Mutations in a nanobody against a bacterial Rieske protein

The starting design was a nanobody (VHH) that sat against a bacterial Rieske (2Fe-2S) protein, using all three CDRs and part of its framework.

Target sequence: MTELPVRTFRAVEPIADDTVVPYYFSDRKIRVSIARVGGRLYAFDDLCTCGDQSCPLSGGLLTGRTVMCQCHGSRYDVTNGAVVNGPAVKPLKVYEVQDRDSEIAIRL

Starting nanobody: QWQLVESGGGLVQAGGSLRLSCTASGFTVGGNFMGWYRQTAGNEREWVAFINRDGDADYADSVKGRFTISRDNAKNTVYLQMNSLKPEDTAVYYCAAAVLISRRDGRYKSYWGQGTPVTVSS

Predicted structure:
């Protein structure tokens, strides 16, 4: 089985600690948020899984490793995508991500 | 310059009440996600309550039924009414907002107040 290639791209600015920044990948038609927590990057789908498809998690509040969706207050652990509290019940899809020489490497 | 300023904290006996205020400048509290968090020394910030763009509110289980969040758009202020206070409610309380800063890019920025300390004595 062939592993999907890692994609690299250059962020306009470095992703600051305790922030969530969205990126759109037009070839895959997905919006992925990347957060920095404790110096480490974590990537996850920007869309909240609460059933409202207009809820970007990059527009929520990050505290520690937990992001709260601004629509209905669902919270997720960004390190693994697990639901911390509802109303969402479905976890986020997460992606492997890391810093590489002023670029971001992500496996979509 | 965009900021949030909390007020209304203080010392209160268990069973008592306090109302915290959070006043925004540079952006409106209406139409934005606003939340209250609290922090004790040596611990991470804990979510307490939020009010979303549509005015829907929710609360952490530990405060549900005792705390009420509300918004006054004319005063550009969000409130946290805290009733039936317990010693475990002792913390520094922070107001936060997630504000849309670029409609084109769909980008938001988080703003936090300086905090207002609340002490509940037994």
């Amino acid at each position: 089985m062939t592993e999907l290639p890692v994609r690299t791209f250059r962020a306009v600015e470095p992703i600051a600690d305790d922030t969530v920044v969205p990126y759109y990948f037009s070839d895959r038609k997905i919006r992925v948020s990347i957060a920095r927590v404790g110096g480490r990057l974590y990537a996850f789908d920007d869309l909240c899984t609460c059933g409202d498809q207009s809820c970007p998690l990059s527009g929520g509040l990050l505290t520690g490793r937990t992001v709260m969706c601004q629509c209905h207050g669902s919270r997720y652990d960004v390190t693994n995508g697990a639901v911390v509290n509802g109303p969402a019940v479905k976890p986020l899809k997460v992606y492997e991500v890391q810093d590489r020489d002023s670029e971001i490497a992500i496996r979509l | 310059q965009w900021q949030l300023v909390e007020s209304g904290g203080g010392l209160v006996q268990a069973g008592g009440s306090l109302r915290l205020s959070c006043t925004a400048s540079g952006f409106t509290v209406g139409g934005n996600f606003m939340g209250w968090y609290r922090q004790t020394a040596g611990n991470e910030r804990e979510w307490v309550a939020f009010i979303n763009r549509d005015g829907d509110a929710d609360y952490a289980d530990s405060v549900k039924g005792r705390f009420t969040i509300s918004r006054d758009n004319a005063k550009n202020t969000v409130y946290l009414q805290m009733n039936s206070l317990k010693p475990e409610d002792t913390a520094v309380y922070y107001c936060a907002a997630a504000v849309l800063i670029s409609r084109r890019d769909g980008r938001y920025k988080s703003y936090w107040g300086q905090g207002t300390p609340v002490t509940v004595s037994s």

Residues are numbered sequentially along each chain, not by an antibody scheme. All structures and binding changes described here were predicted by computation, and none was observed experimentally.

The nanobody's F33, Y37, W47, A96, A98 and W112 gathered around the target strand residues L61, T63 and M68. In CDR2, F50 covered target M68, H72 and G73, and N52 hydrogen-bonded to the backbone of target C71. In CDR3, Y108 lay against target S58, G59 and Q70, and the backbone of D105 bonded to target R31. Each variant was made from, and compared with, the best design so far, called the reference.

1. S110T came out ahead in the prediction. The serine had only grazed target G60 and L61, whereas the threonine paired backbone to backbone with target D18, rested on target L62 and hydrogen-bonded to its backbone. The pose shifted: binder R107 reached the backbone of target E13 and binder F33 gained target G60 and C69, while binder F50 left target M68 and binder A96 left target L61. Threonine's preference for an extended backbone may have encouraged the pairing. This variant became the reference.

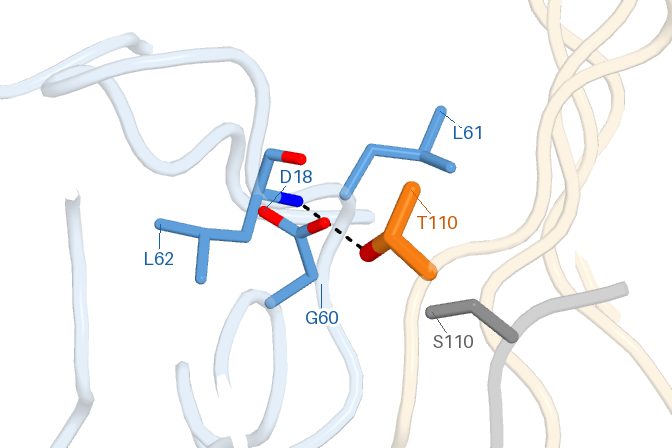
S110T beside target D18, G60, L61 and L62, with the old side chain in gray, the new one in orange and target residues in blue. Here and below, any dashes link polar atoms that lie close in one sampled model; the text counts only contacts that most of the models share.

2. A98T was predicted to weaken binding and was dropped. Alanine had rested on target L61, while threonine lay against target G59 and G60 instead. A branched side chain probably fitted this spot less well.

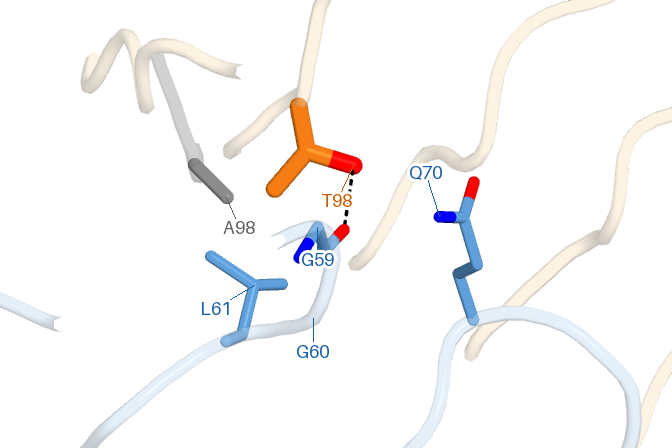
A98T with target G59, G60, L61 and Q70.

3. R53N with T110Y came out far behind in the prediction. Binder R53 had only brushed target Q70, while T110 had held target D18 and L62. The variant could not be placed reliably, so its contacts were unknown. Tyrosine may have been too bulky, but neither mutation was tested alone.

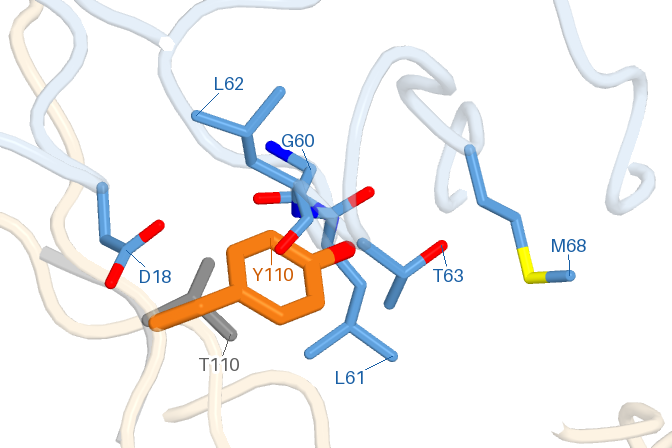
T110Y laid onto the reference pose, near target D18, L61, L62 and T63.

4. With D105V, predicted affinity fell. Valine touched target V12 and V21 just as aspartate had, but binder F33 lost target G60 and C69. A hydrophobic residue might have seemed a natural partner for two valines, and the local contacts did not explain the decline.

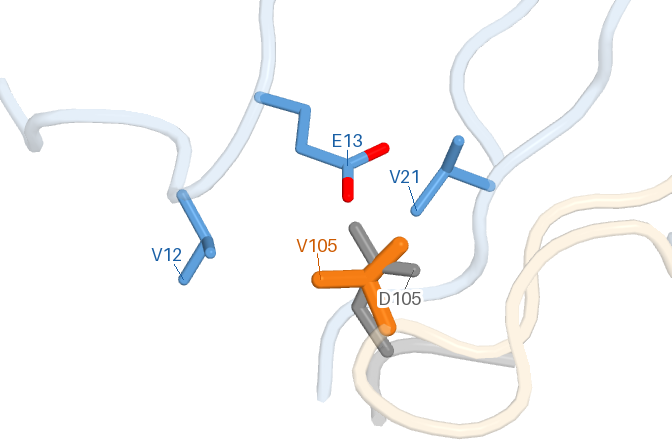
D105V with target V12, E13 and V21.

5. A98S was predicted to strengthen binding and was carried forward. Serine kept the contact with target L61 and added hydrogen bonds to the backbone of target G59 and G60. Glycines leave their main chain accessible, and a small, unbranched side chain could apparently reach it without giving up the leucine.

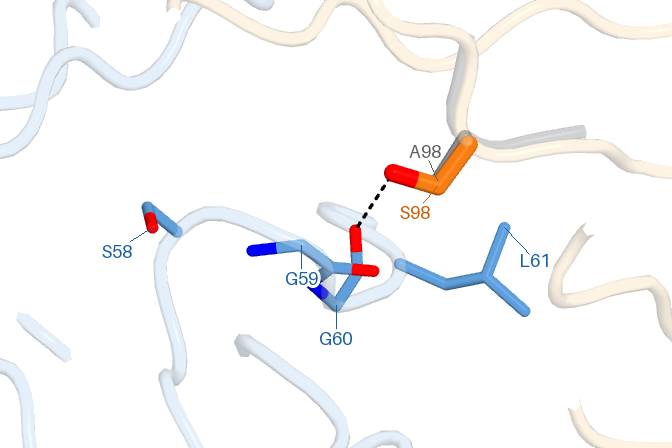
A98S alongside target S58, G59, G60 and L61.

6. I101V reduced predicted binding. Neither residue made a lasting contact with the target, yet binder R107 lost its packing against target T19, as did binder T110 against target L62. The isoleucine may have helped indirectly by supporting the shape of CDR3.

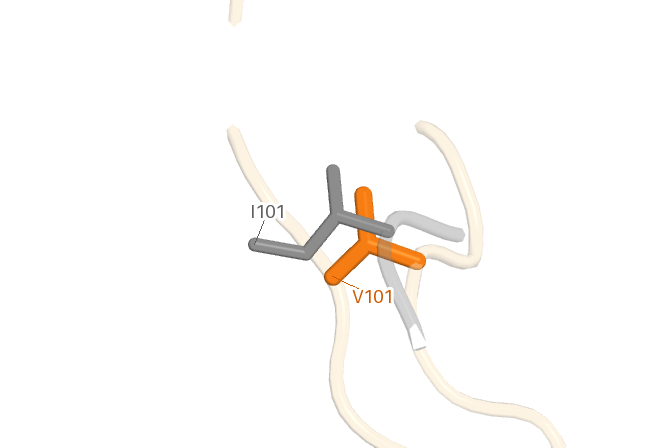
I101V with the earlier binder laid onto the new pose and no target residue near enough to draw.

7. S98F was predicted to be very harmful. Serine had fitted against target G59, G60 and L61, but with phenylalanine no dependable arrangement of the complex emerged. The ring lacked a hydroxyl and probably needed more room than the site offered.

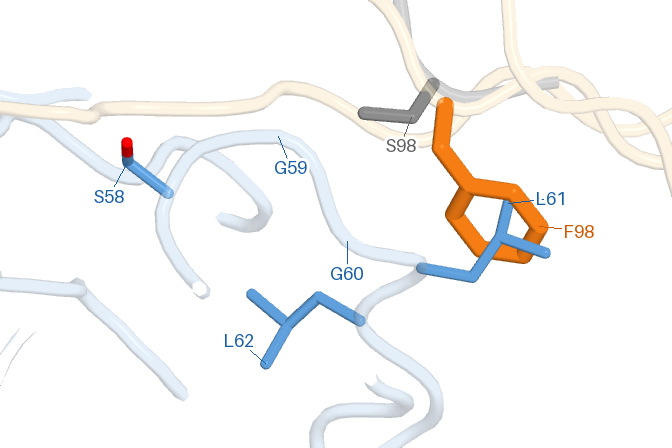
S98F laid onto the reference pose, with target S58 through L62.

8. D58G left predicted binding essentially unchanged, and the reference stayed. The binder's aspartate had only skimmed target H72, and glycine made no stable contact. Binder N52 gained a bond to the backbone of target C71, while binder F33 lost target C69. This peripheral side chain seemed to contribute little.

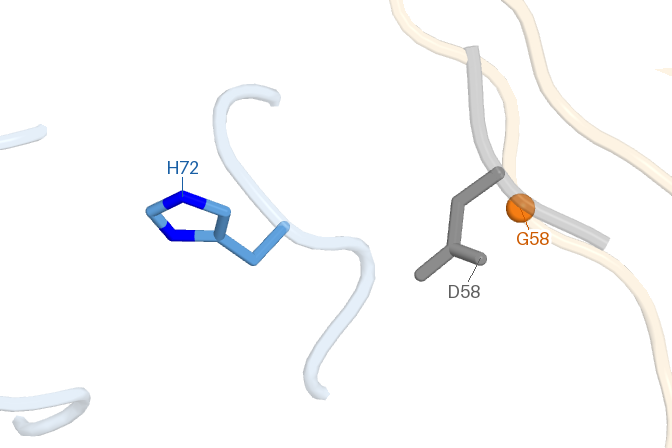
The binder mutation D58G near target H72.

9. S98Y together with Y108R made predicted affinity fall sharply. Tyrosine at 98 spread over target V20 and G59 through L62, but the serine's hydrogen bonds were gone. Arginine at 108 kept the backbone pairing with target V20 and lost the packing against target S58 and G59, while binder F33 lost target G60 and C69. The wider contact at 98 evidently did not compensate, though the blame could not be divided between the mutations.

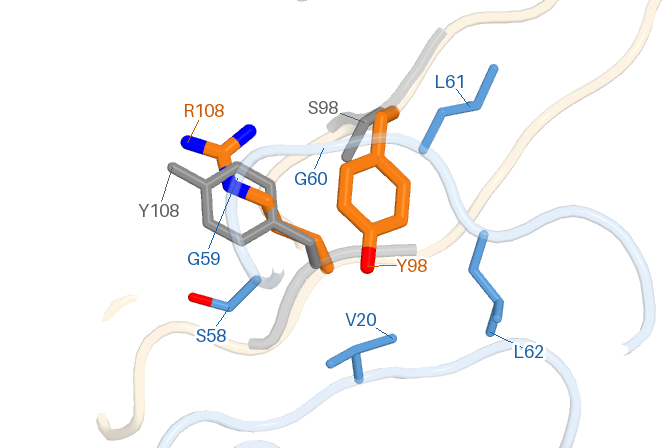
S98Y and Y108R with target V20 and S58 through L62.

10. S98W greatly reduced predicted binding. In place of serine's fit against target G59, G60 and L61, there was no trustworthy binding mode. As with phenylalanine, crowding was the likely cause.

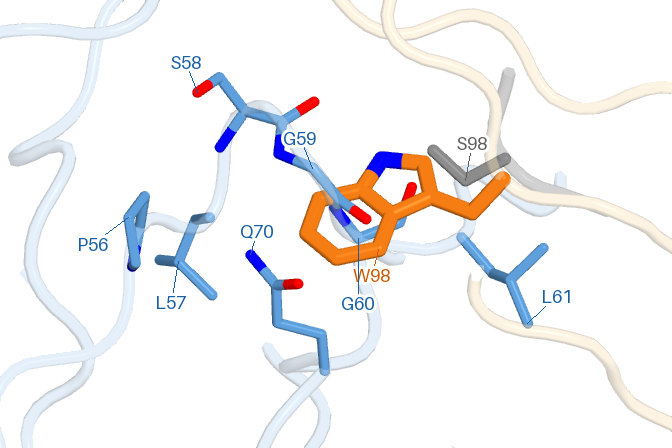
S98W laid onto the reference pose, with target P56 through L61 and Q70.

11. R107Y came out far behind in the prediction. Arginine had hydrogen-bonded to the backbone of target E13 and P14 and lain along target E13, T19 and V21. The tyrosine variant had no reliable placement, perhaps because a rigid ring could not reproduce arginine's flexible reach and multiple hydrogen-bond donors.

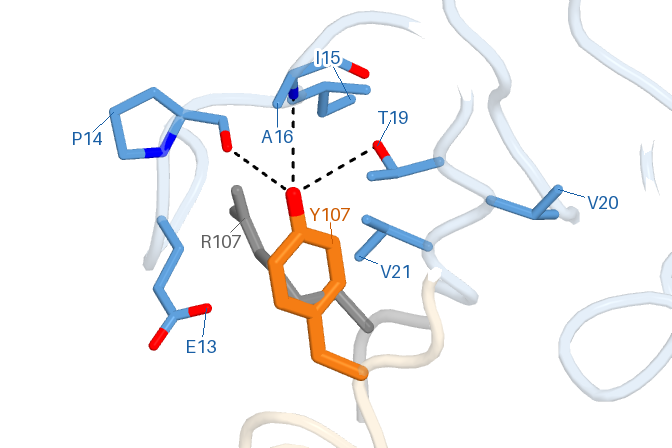
R107Y with nearby target residues, including E13, P14, T19 and V21.

12. N52Q was predicted to weaken binding severely. Asparagine had made only glancing contact with target Q70 and C71, yet one extra methylene left the complex without a convincing pose. Space may have been tight, but those light contacts did not account for so large an effect.

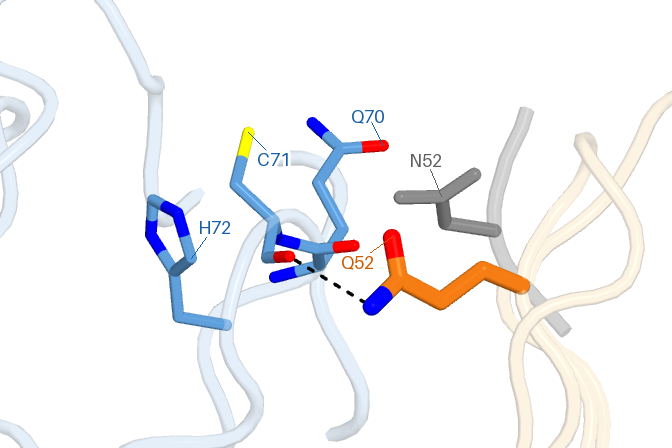
N52Q beside target Q70, C71 and H72.

13. N32S with Y108H improved predicted binding, and the pair entered the reference. Histidine preserved the backbone pairing with target V20 and the packing against target S58 and G59, and added a hydrogen bond to the S58 backbone. Binder K109 also settled against target D18. Position 32 had no persistent target contact before or after, so the smaller, polar ring was the more obvious explanation, although no variant separated the two mutations.

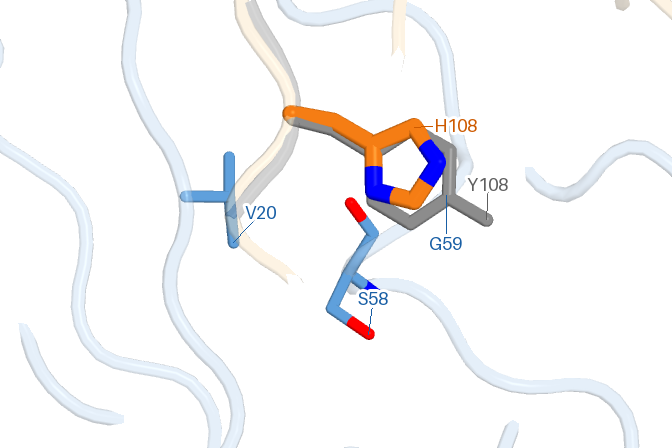
Y108H with target V20, S58 and G59.

14. With S98R, predicted affinity fell steeply. Serine had bonded to the backbone of target G59 and G60, whereas the arginine variant could not be positioned with confidence. Arginine can also donate hydrogen bonds, so size again seemed to be the obstacle.

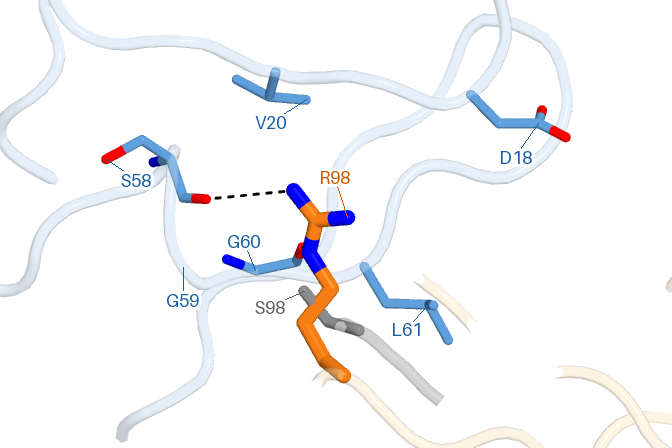
S98R with target D18, V20 and S58 through L61.

15. S98A was predicted to be harmless but brought no gain, so serine stayed. Alanine kept the contact with target L61 and gave up the bonds to target G59 and G60. Serine's earlier advantage thus did not reappear in the design carrying S32 and H108, suggesting that small size mattered more than the hydroxyl.

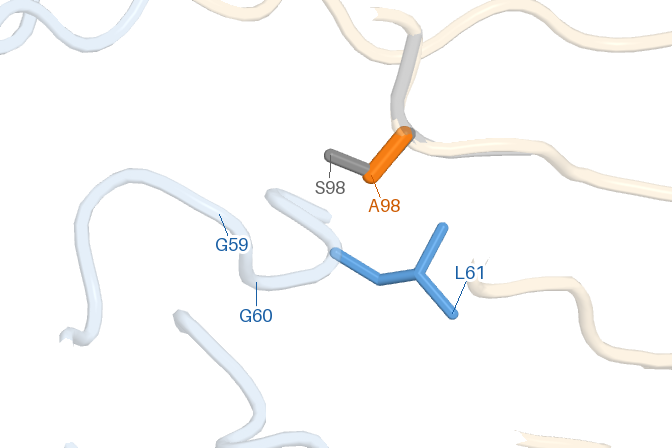
S98A beside target G59, G60 and L61.

16. R107N was predicted to be strongly harmful. Asparagine retained only the contact with target V21, losing target T19 and the bonds to the backbone of target E13 and P14. Binder D105 also came away from target V21. Although polar, asparagine was presumably too short to span this surface.

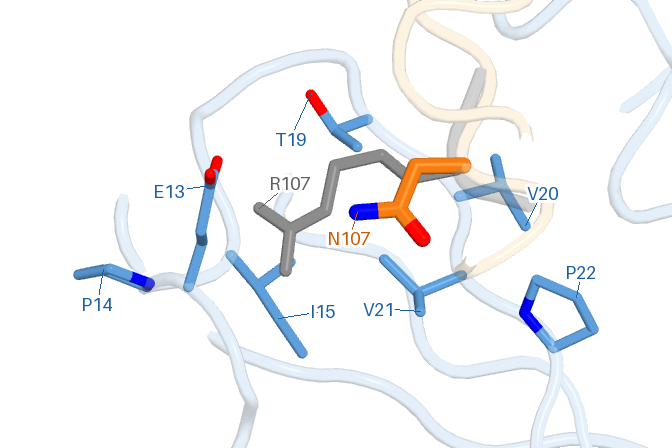
R107N with target E13 through I15 and T19 through P22.

17. D105K came out behind in the prediction. Aspartate had sat against target V12 and V21, while lysine scarcely reached target V21 and P22. Binder R104 lost target V12, and binder R107 lost its bond to the backbone of target E13. Another positive charge among these arginines may have unsettled the loop.

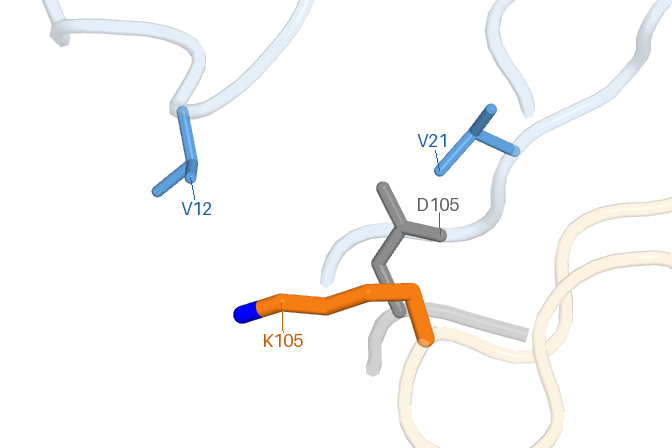
D105K near target V12 and V21.

18. D105Y reduced predicted binding. Tyrosine kept target V12 but not V21, and binder Y37, R104 and R107 lost their packing against target T63, V12 and T19, respectively. Since valine, lysine and tyrosine all fell short, aspartate may have served to organize the arginine-rich loop.

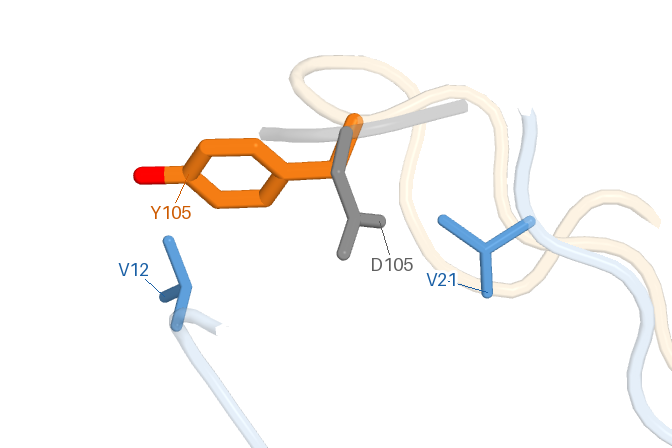
D105Y near target V12 and V21.

The best design was variant 13, which carried N32S, A98S, Y108H and S110T. It came out far ahead of the starting nanobody in the prediction, with a confidently modelled interface.

Final nanobody: QWQLVESGGGLVQAGGSLRLSCTASGFTVGGSFMGWYRQTAGNEREWVAFINRDGDADYADSVKGRFTISRDNAKNTVYLQMNSLKPEDTAVYYCAASVLISRRDGRHKTYWGQGTPVTVSS

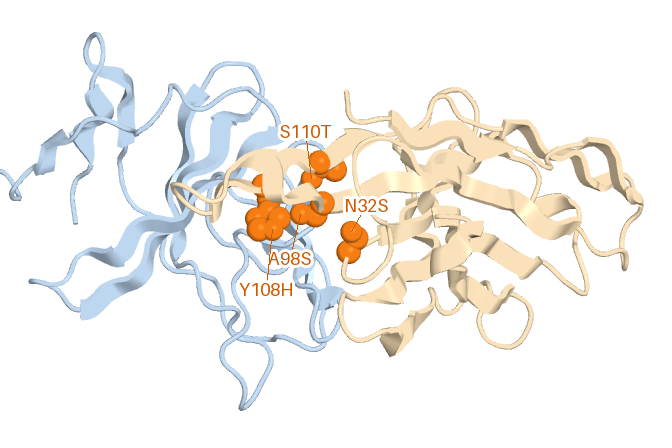
The final complex, with the target in pale blue, the binder in pale orange and side chains that differ from the start as orange spheres.

The predictions favored a binder whose CDR3 engaged the target's exposed backbone. That meant threonine at 110 against target D18 and L62, and a long arginine at 107 crossing target T19 and V21 to reach E13 and P14. Histidine at 108, introduced together with S32, engaged target V20, S58 and G59. Position 98 called for a small, unbranched residue, serine or alanine, beside target G59 to L61. Aspartate at 105, isoleucine at 101 and asparagine at 52 were each preferred to the replacements tried.

Around these, the binder's aromatic F33, Y37, W47, F50 and W112 covered the patch formed by target L61, T63, M68 and H72. In the final model, binder R53 also bonded to target G59 and Q70, and binder R104 formed a salt bridge with target E13, though none of these positions was mutated on its own. The predictions argued most strongly against putting bulk at 98, replacing R107 or lengthening N52, and also against combining R53N with T110Y.